Mutating a nanobody against a Chloroflexota nitroreductase

The target is a nitroreductase from a Chloroflexota bacterium, and the chain shown may be a single domain of the protein.

Target sequence: MFTIADIFTGRYKLIRFFSKFHLFILKKFNNKYLNNLLGIPVLVLITIGRKSNVKRFAPLVYFNIDNSYIIVASNGGNPNDPNWYKNLICKDTVSINISGKEFECSYEILKNDYRTKIWTEIIKIYPKYTEYQKLSKRIIPLIKLNKI

The binder is a 125-residue nanobody (VHH) with this starting sequence: EVQLVESGGGLVQPGGSLRLSCAASGVTFDDYVMGWFRQAPGKGREFVATHSLIMNRARTNYADSVKGRFTISRDNAGNSVYLQMNSLRAEDTAVYYCLFLAIRDVGSLSGDAYWGQGTQVTVSS

Structure prediction before any mutation:
């Protein structure tokens, strides 16, 4: 297991792993480390694989809106939902790691007017999500995470 | 296909300066990380400096060993990144590699990574 920080510090051979570049489990979501490196808020979503029954780790950008953590199942505009979302919806709860601390969360898939409100705020931050939405030809899920 | 062209390496005395350049072609620059890693003889490849532009936020980052001596920058178009190396020391001797991470999905920070072929920097008294 390695982190994005390990990639940038040269602790691992980068070429083979960079073709599958993801933010893996960051053992520590240290504000100094991640904020210095990327300058964006990232959490690690921890799900159980729906087929494998094994823990799966997805580093995700999150948005802090209305005192909530919002994650976006954009999959780069792919018409299929990302695997982490498919795993998430098979369980009532999910775990996240933020700044090295793990929390159990309930989740809500946003719908109707509230989804529209949050989507509007998110695309002000990142307008390219409108293009992802067009490409995906699905309603991209927005997921509100609530610490239990 | 993304192509990276590195230049600016060479031989320099301790205390001297060099400026490395890396030009990227064949890529869109919506969201990316560009930067420099180095590999000294008999050692693993180590992080030197990065410049990122993700979700319209620009960020630079440096390894502790080069802070205050090295400066990463980009041109106005964002197609090139530069590493200004001042106050060079013998320990900076290495092959310097350019890295470009092209982010395809900002939500998961995933995409493709590309490396240059490297440029030799030698600091010798």
């Amino acid at each position: 297991m390695f982190t994005i920080a390990d990639i940038f510090t040269g602790r691992y051979k980068l070429i083979r792993f960079f073709s599958k570049f993801h933010l893996f489990i960051l053992k520590k979501f240290n504000n100094k480390y991640l904020n210095n490196l990327l300058g964006i808020p990232v959490l690690v979503l921890i799900t159980i694989g729906r087929k494998s029954n094994v823990k799966r780790f997805a580093p995700l950008v999150y948005f802090n809106i209305d005192n909530s953590y919002i994650i976006v199942a954009s999959n780069g505009g792919n018409p299929n939902d990302p695997n982490w979302y498919k795993n998430l919806i098979c369980k009532d709860t999910v775990s996240i790691n933020i700044s090295g601390k793990e929390f159990e969360c309930s989740y809500e898939i946003l719908k109707n007017d509230y989804r529209t409100k949050i989507w509007t705020e998110i695309i002000k931050i990142y307008p390219k999500y409108t293009e992802y939405q067009k490409l995906s030809k699905r309603i991209i899920p927005l997921i509100k995470l609530n610490k239990i | 296909e993304v192509q990276l062209v590195e230049s600016g390496g060479g031989l320099v005395q301790p205390g001297g300066s060099l400026r490395l350049s890396c030009a990227a072609s064949g890529v869109t620059f919506d969201d990316y990380v560009m930067g420099w890693f180095r590999q000294a003889p008999g050692k693993g490849r180590e992080f030197v400096a990065t410049h990122s532009l993700i979700m319209n936020r620009a960020r630079t980052n440096y390894a502790d060993s080069v802070k205050g001596r090295f400066t990463i920058s980009r041109d106005n178009a964002g197609n090139s990144v530069y590493l200004q190396m001042n106050s060079l020391r013998a320990e900076d001797t290495a092959v310097y590699y350019c890295l470009f991470l092209a982010i395809r999905d900002v939500g998961s920070l995933s995409g493709d990574a590309y490396w240059g072929q490297g440029t030799q920097v030698t600091v010798s008294s």

Residues are numbered sequentially along each chain, not by an antibody scheme. All structures here are models, and every verdict on binding comes from computation rather than experiment.

The site combines greasy and polar surfaces. In the starting model, the nanobody's CDR2 loop lies against the target stretch from Asn36 to Ile40, while CDR3 reaches target Phe18 and Phe21, the strand carrying Val61, the loop from Ser74 to Gly76, and Tyr126, Tyr129 and Tyr132. Each variant is made from the current lead, the best design so far, and compared with it.

1. Q: What happens on changing aspartate 112 to tyrosine in CDR3? A: Predicted binding is essentially unchanged. The binder settles a little differently, but neither Asp112 nor Tyr112 keeps a consistent contact with the target. An aromatic ring presumably offers little without a surface to rest against, and the starting design remains the current lead.

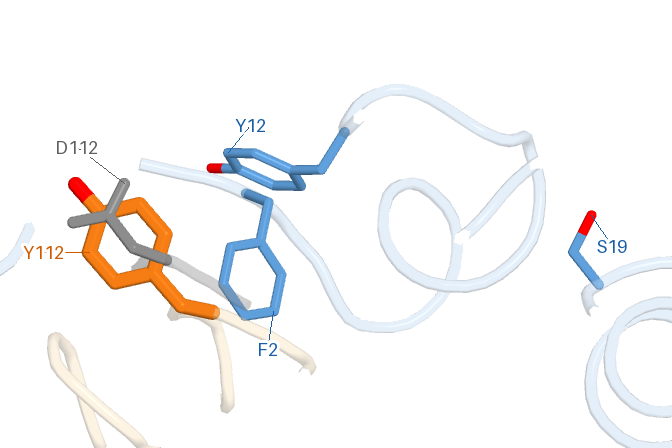
Aspartate 112 to tyrosine is shown with target Phe2, Tyr12 and Ser19, with the old side chain gray, the new one orange and target residues blue. These views use one predicted model apiece and draw its polar contacts as dashes; the description keeps to bonds found in a majority of the models.

2. Q: How does a variant with arginine 104 to glutamate and valine 106 to proline fare? A: It is predicted to bind far more weakly and is dropped. In the current lead, both CDR3 residues hydrogen-bond through their backbones to target Tyr132, and Val106 nestles against target Tyr126 and Tyr129. The variant cannot be placed reliably on the target. Proline lacks an amide hydrogen and constrains the backbone, so it may disrupt this arrangement, though the charge reversal at 104 could also contribute.

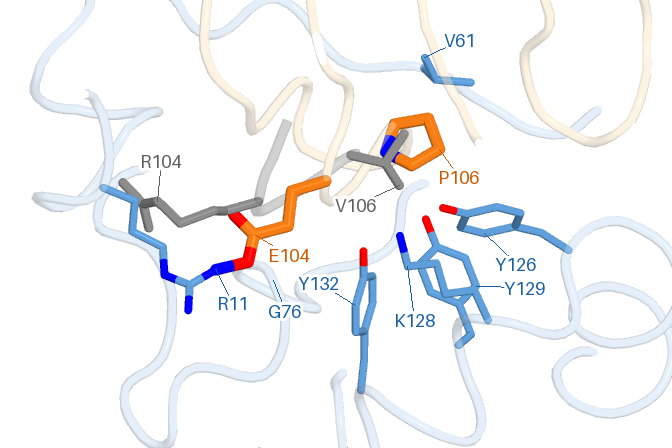
Arginine 104 to glutamate and valine 106 to proline are shown with target residues including Tyr126, Lys128, Tyr129 and Tyr132.

3. Q: What about valine 106 to arginine, leucine 109 to phenylalanine and glycine 111 to lysine? A: This variant is a poorer predicted binder and is not kept. Arg106 leaves the target's tyrosines and only grazes its Asn75, Pro82 and Trp84. Leu109 sits against target Leu38, Val42 and Val61, whereas Phe109 merely brushes target Leu34 and Pro59. Lys111 loses the glycine's faint touch on target Phe18. In the altered pose, binder Asp105 gains a hydrogen bond to target Tyr129, but binder Arg104 loses its bond to Tyr132. The larger side chains may not fit where compact hydrophobic ones do.

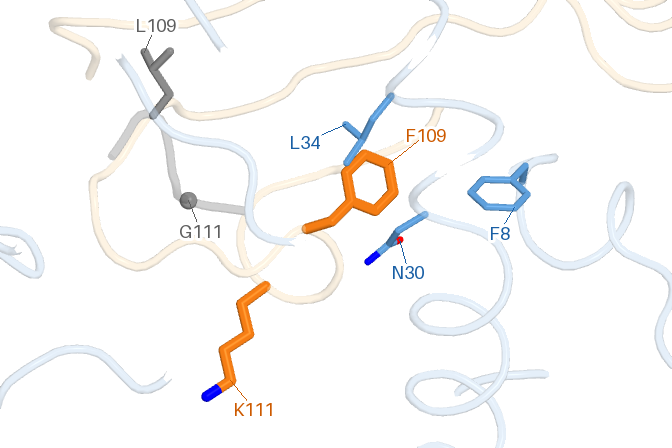
Leucine 109 to phenylalanine and glycine 111 to lysine are shown with target Phe8, Asn30 and Leu34, with the old binder laid onto the new pose.

4. Q: What is the effect of leucine 101 to tyrosine in CDR3? A: The mutation is predicted to boost binding, and this variant becomes the current lead. Leu101 rests on target Phe18 and Phe21, while Tyr101, in a shifted pose, meets target Ile4 and Ile7. Binder Leu99 also reaches Ile7, and framework Arg45 reaches target Tyr12. The broad ring plausibly suits this hydrophobic region, although the new contacts elsewhere may supply part of the gain.

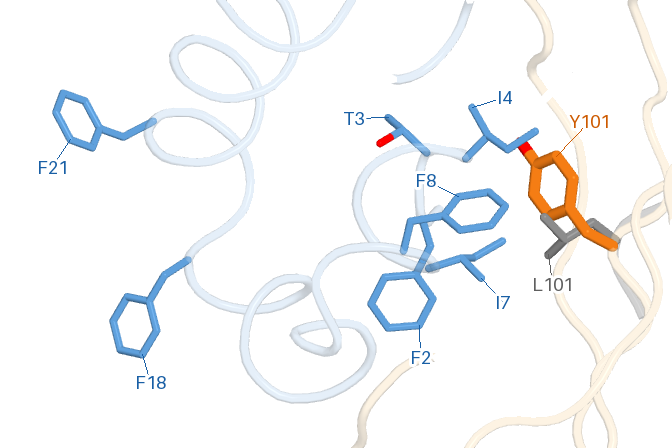
Leucine 101 to tyrosine is shown with target residues including Ile4, Ile7, Phe18 and Phe21.

5. Q: What follows from arginine 57 to aspartate together with glycine 111 to serine? A: Predicted binding is sharply reduced, so neither is kept. Arg57 in CDR2 hydrogen-bonds to the backbone of target Gly39, and Gly111 only skims target Met1 and Phe2. The variant has no dependable modelled pose. Aspartate cannot donate a hydrogen bond as arginine does, and serine may restrict a turn that glycine allows, so either could be responsible.

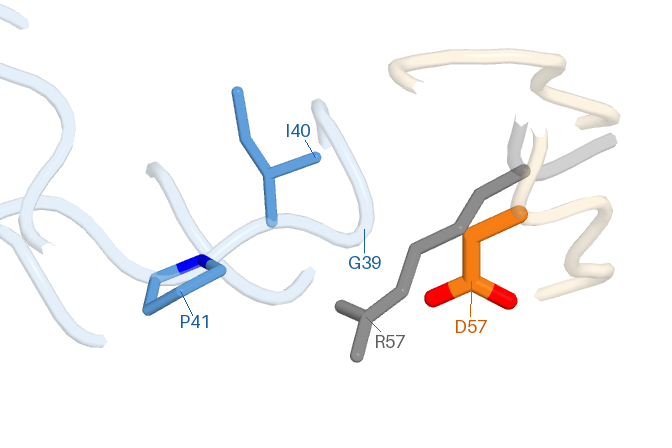
Arginine 57 to aspartate is shown with target Gly39, Ile40 and Pro41.

6. Q: How do serine 52 to tyrosine and isoleucine 54 to methionine affect the design? A: The pair is predicted to diminish binding greatly and is discarded. Ser52 only just reaches target Leu37 and Leu38, whereas Tyr52 presses against target Leu38 and Ile40. Met54 keeps the isoleucine's contact with Ile40 but not with Leu38. The binder moves, and although its Thr50 gains target Leu37, framework Phe37, Arg45 and Phe47 lose target Ile7, Tyr12 and Phe8, respectively. Extra bulk in CDR2 may lever the framework away.

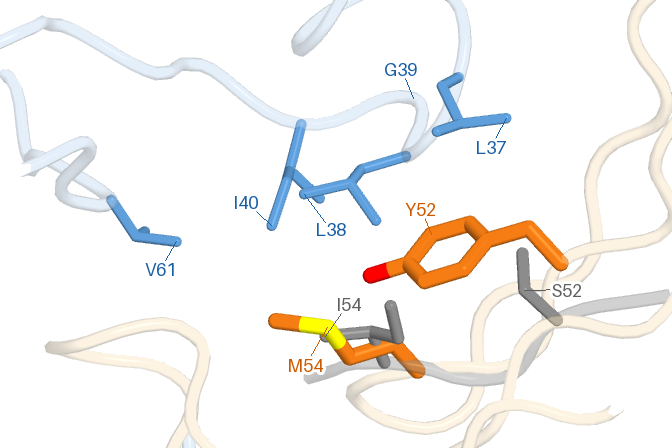
Serine 52 to tyrosine and isoleucine 54 to methionine are shown with target Leu37, Leu38, Gly39, Ile40 and Val61.

7. Q: What comes of glycine 107 to serine with serine 110 to threonine? A: The variant is predicted to bind more tightly, and both mutations pass into the current lead. Ser107 keeps the glycine's backbone-to-backbone hydrogen bond with target Val61 and adds bonds to target Ser74, Tyr129 and the backbone of Val72. A small hydroxyl seems well matched to these polar groups. Position 110 has no lasting target contact before or after, so Ser107 is the likelier source of the gain, though it is not tested alone.

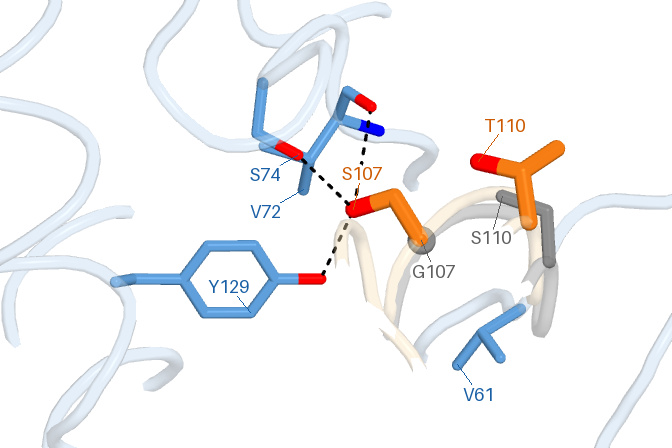
Glycine 107 to serine and serine 110 to threonine are shown with target Val61, Val72, Ser74 and Tyr129.

8. Q: How does the design respond to arginine 57 to serine and arginine 104 to glycine? A: Predicted binding stays about level, and the current lead stands. Ser57 gives up the arginine's contact with target Ile40 but hydrogen-bonds to the backbone of target Leu38 as well as Gly39. Gly104 preserves the backbone bond to target Tyr132. Neither positive charge appears essential, probably because serine can still supply hydrogen bonds and the contact at 104 needs no side chain.

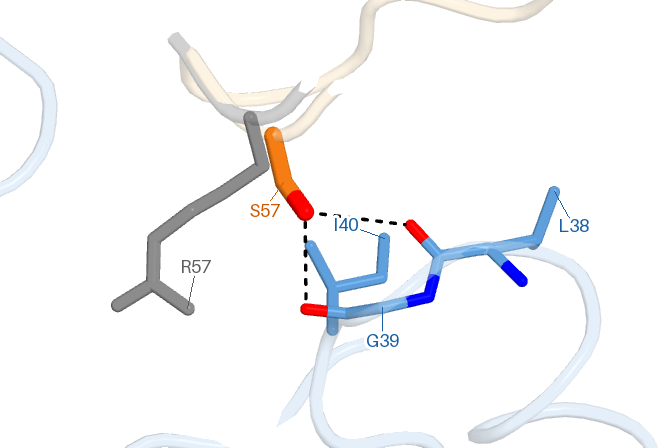
Arginine 57 to serine is shown with target Leu38, Gly39 and Ile40.

9. Q: What does threonine 50 to phenylalanine do in CDR2? A: Predicted binding is about the same, and the mutation is not adopted here. Thr50 touches target Phe8, while Phe50 lies against target Leu37 and Leu38. The ring suits the leucines chemically, but exchanging one hydrophobic contact for another apparently brings no net benefit.

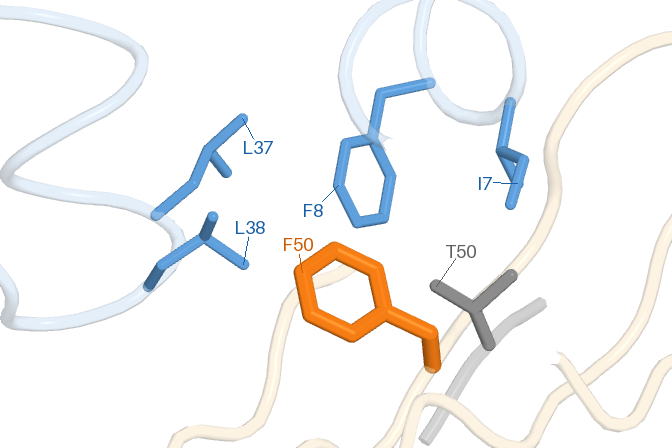
Threonine 50 to phenylalanine is shown with target Ile7, Phe8, Leu37 and Leu38.

10. Q: What is the result of valine 33 to histidine, serine 108 to histidine and aspartate 112 to alanine? A: This is a much poorer predicted binder and is set aside. Position 33 in CDR1 moves from target Phe8 to Leu38. Ser108 only grazes target Pro59 and Leu60, whereas His108 contacts target Leu60, Pro82 and Trp84 and hydrogen-bonds to the tryptophan. Ala112 lightly touches target Ile15. Meanwhile binder Phe37 and Thr50 lose target Ile7 and Phe8. The bulkier histidines may gain their contacts by displacing the binder from a better overall fit.

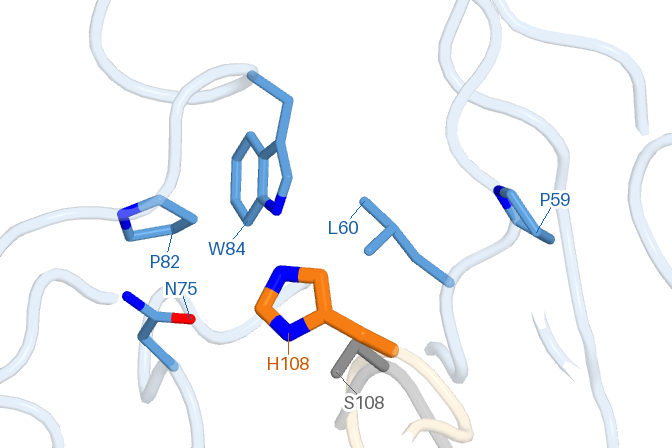
Serine 108 to histidine is shown with target Pro59, Leu60, Asn75, Pro82 and Trp84.

11. Q: How about tyrosine 101 to glutamine with serine 107 to threonine? A: Predicted binding is greatly reduced, and the current lead keeps both original residues. Gln101 loses the tyrosine's contact with target Ile4 and finds no replacement. Thr107 retains the hydrogen bonds to target Val61, Ser74 and Tyr129 and touches Leu60, but loses the bond to Val72. Binder Leu109 gains target Leu38. The missing ring, crowding by threonine's extra methyl group, or both could explain the drop.

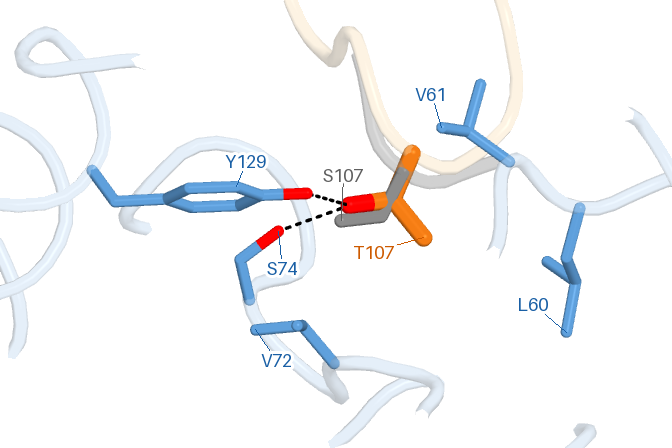
Serine 107 to threonine is shown with target Leu60, Val61, Val72, Ser74 and Tyr129.

12. Q: What happens with aspartate 112 to methionine? A: Predicted binding hardly changes, so Asp112 stays. Like aspartate and tyrosine before it, methionine forms no persistent target contact, suggesting that this position contributes little to the interface.

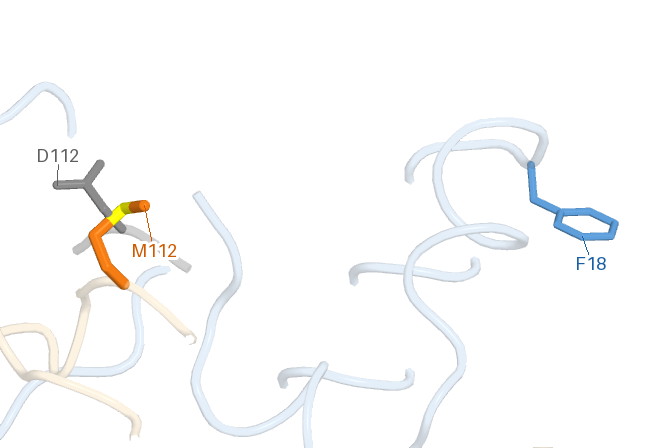
Aspartate 112 to methionine is shown with target Phe18.

13. Q: How do threonine 50 to phenylalanine, isoleucine 54 to valine and arginine 59 to tryptophan fare together? A: Predicted binding is improved, and all three enter the current lead. Phe50 again trades target Phe8 for Leu37 and Leu38, and Val54 keeps the contact with target Ile40. Trp59 covers target Leu38 and Gly39, as the arginine does, and also lies against Asn36 and hydrogen-bonds to its backbone. As the pose adjusts, binder Asn61 bonds to that backbone too and Leu109 reaches target Leu38, while binder Phe37 loses target Ile7. Tryptophan's flat ring and hydrogen-bond donor seem to suit this stretch. Since Phe50 alone makes no clear difference, the gain probably needs one or both of the other mutations.

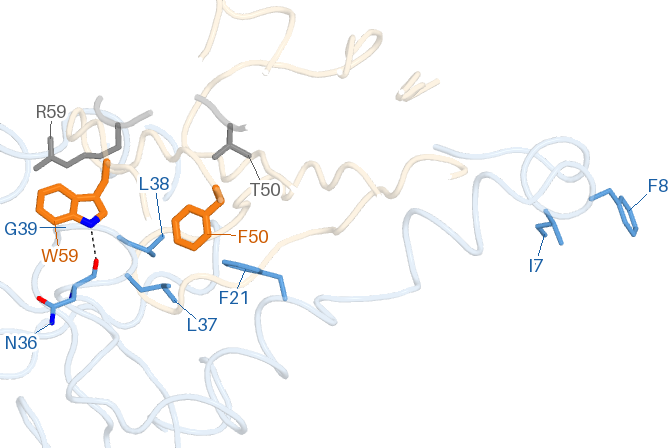
Arginine 59 to tryptophan and threonine 50 to phenylalanine are shown with target residues including Asn36, Leu37, Leu38 and Gly39.

14. Q: What follows from tyrosine 101 to serine and leucine 109 to histidine? A: The variant is predicted to bind much more weakly and is abandoned. In the current lead, Tyr101 now rests on target Phe21, and Leu109 on target Leu38 and Val61. With both replaced, no reliable pose emerges. More polar side chains are probably poor partners for these greasy surfaces, though the two effects cannot be separated.

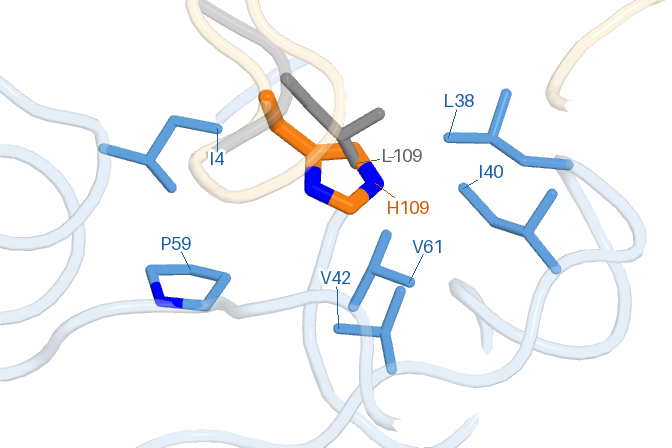
Leucine 109 to histidine is shown with target residues including Leu38, Ile40, Val42 and Val61.

15. Q: What is the effect of valine 33 to tyrosine? A: This mutation is predicted to diminish binding, so Val33 is retained. The valine touches target Phe21, whereas Tyr33 leans on target Leu38 and hydrogen-bonds to its backbone. The binder repositions, and its Leu109 gains target Ile40, but its Phe50 loses Leu38, Arg57 loses Ile40, and Asn61 loses a bond to the backbone of target Leu37. Like histidine earlier, a ring here turns toward Leu38, where it may crowd out other contacts.

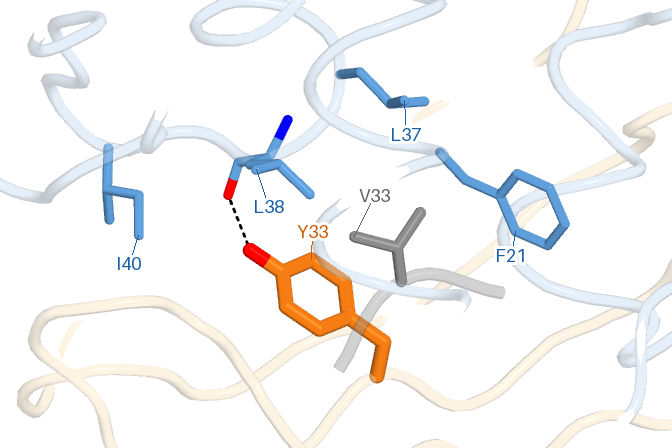
Valine 33 to tyrosine is shown with target Phe21, Leu37, Leu38 and Ile40.

16. Q: What comes of arginine 57 to threonine, tryptophan 59 to tyrosine and tyrosine 101 to serine? A: The result is a poorer predicted binder, and the current lead holds. Thr57 still touches target Gly39 and Ile40 but lacks the bond to Gly39. Tyr59 covers target Leu38 and Gly39 yet loses Asn36. Ser101 leaves target Phe21 and only skims Phe2, which binder Ala113 now contacts. In the changed pose, binder Asn61 also loses its bonds to the backbone of target Asn36 and Leu37. Weaker hydrogen bonding along this stretch and the loss of the ring at 101 may both matter.

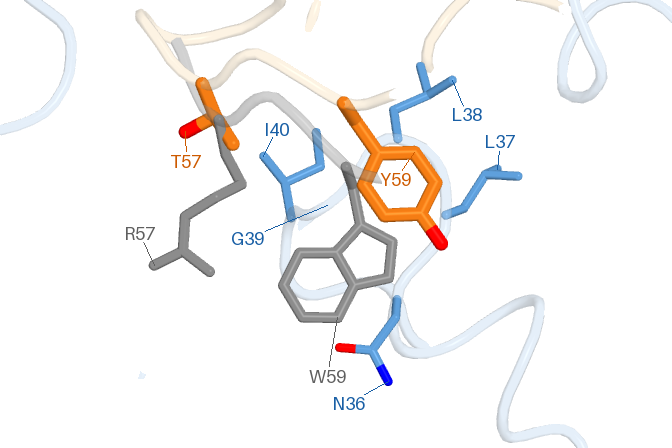
Tryptophan 59 to tyrosine and arginine 57 to threonine are shown with target Asn36, Leu37, Leu38, Gly39 and Ile40.

17. Q: What about phenylalanine 50 to glutamate, serine 52 to aspartate and arginine 57 to glycine? A: Predicted binding is severely reduced, and none is kept. Glu50 leaves target Leu37 and Leu38 for Ile4, Asp52 loses the serine's slight touch on Leu38, and Gly57 loses target Gly39 and Ile40. The binder shifts, so its Asp31, Val54 and Met55 lose contacts with target Tyr126, Ile40 and Val61, respectively, and its Asp30 nears the like-charged target Glu131. New contacts from binder Val106 and Ala113 do not compensate. Carboxylates are costly to bury against leucines, which may help drive CDR2 away.

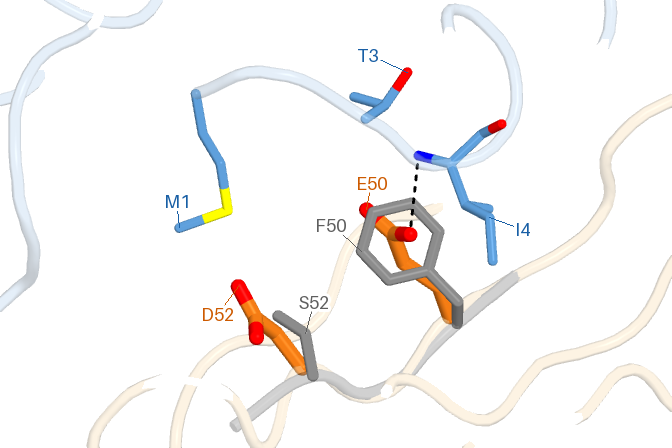
Phenylalanine 50 to glutamate and serine 52 to aspartate are shown with target Met1, Thr3 and Ile4, with the old binder laid onto the new pose.

The best design overall is variant 13, which carries Phe50, Val54, Trp59, Tyr101, Ser107 and Thr110. It is predicted to bind far more tightly than the starting design, and its interface is modelled with confidence.

Final sequence: EVQLVESGGGLVQPGGSLRLSCAASGVTFDDYVMGWFRQAPGKGREFVAFHSLVMNRAWTNYADSVKGRFTISRDNAGNSVYLQMNSLRAEDTAVYYCLFYAIRDVSSLTGDAYWGQGTQVTVSS

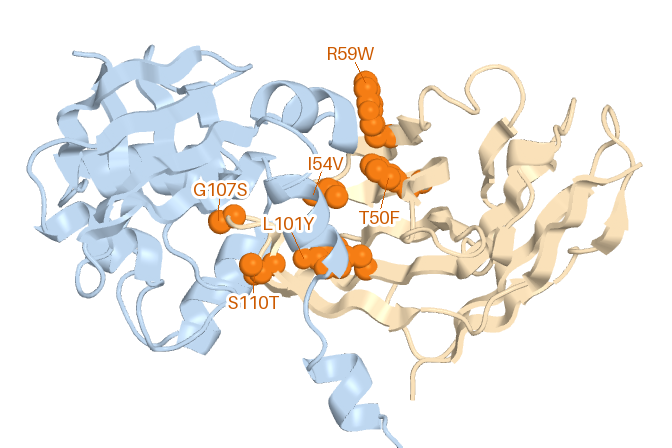
The whole final complex is shown with the target pale blue, the binder pale orange and the side chains that differ from the start as orange spheres.

Along target Asn36 to Ile40, the predictions favor hydrophobic cover combined with hydrogen bonds to the backbone. Binder Phe50, Val54 and Trp59 supply the cover, and Trp59, Asn61 and Arg57 the bonds, though serine at 57 appears tolerable. Around target Phe21 they favor an aromatic ring at binder position 101, supported by a compact Val33 and by Leu99, with framework Phe37 and Phe47 against target Phe24.

In CDR3, the favored arrangement has Asp105 bonding to target Ser74 and Gly76, Val106 against target Tyr126 and Tyr129, a small hydroxyl at 107, and Leu109 against target Leu38 and Val61. Binder Asp31 and Met55 also engage target Tyr126. Position 104 contributes through its backbone, and position 112 seems largely indifferent.

The predictions disfavor tyrosine at binder position 33. With less certainty, since these mutations come in combinations, they also disfavor bulk at 52 or 108, acidic residues at 50, 52 or 57, proline or arginine at 106, glutamine or serine at 101, and rings at 109. A new local contact tends not to raise predicted binding when it costs the binder its hold elsewhere.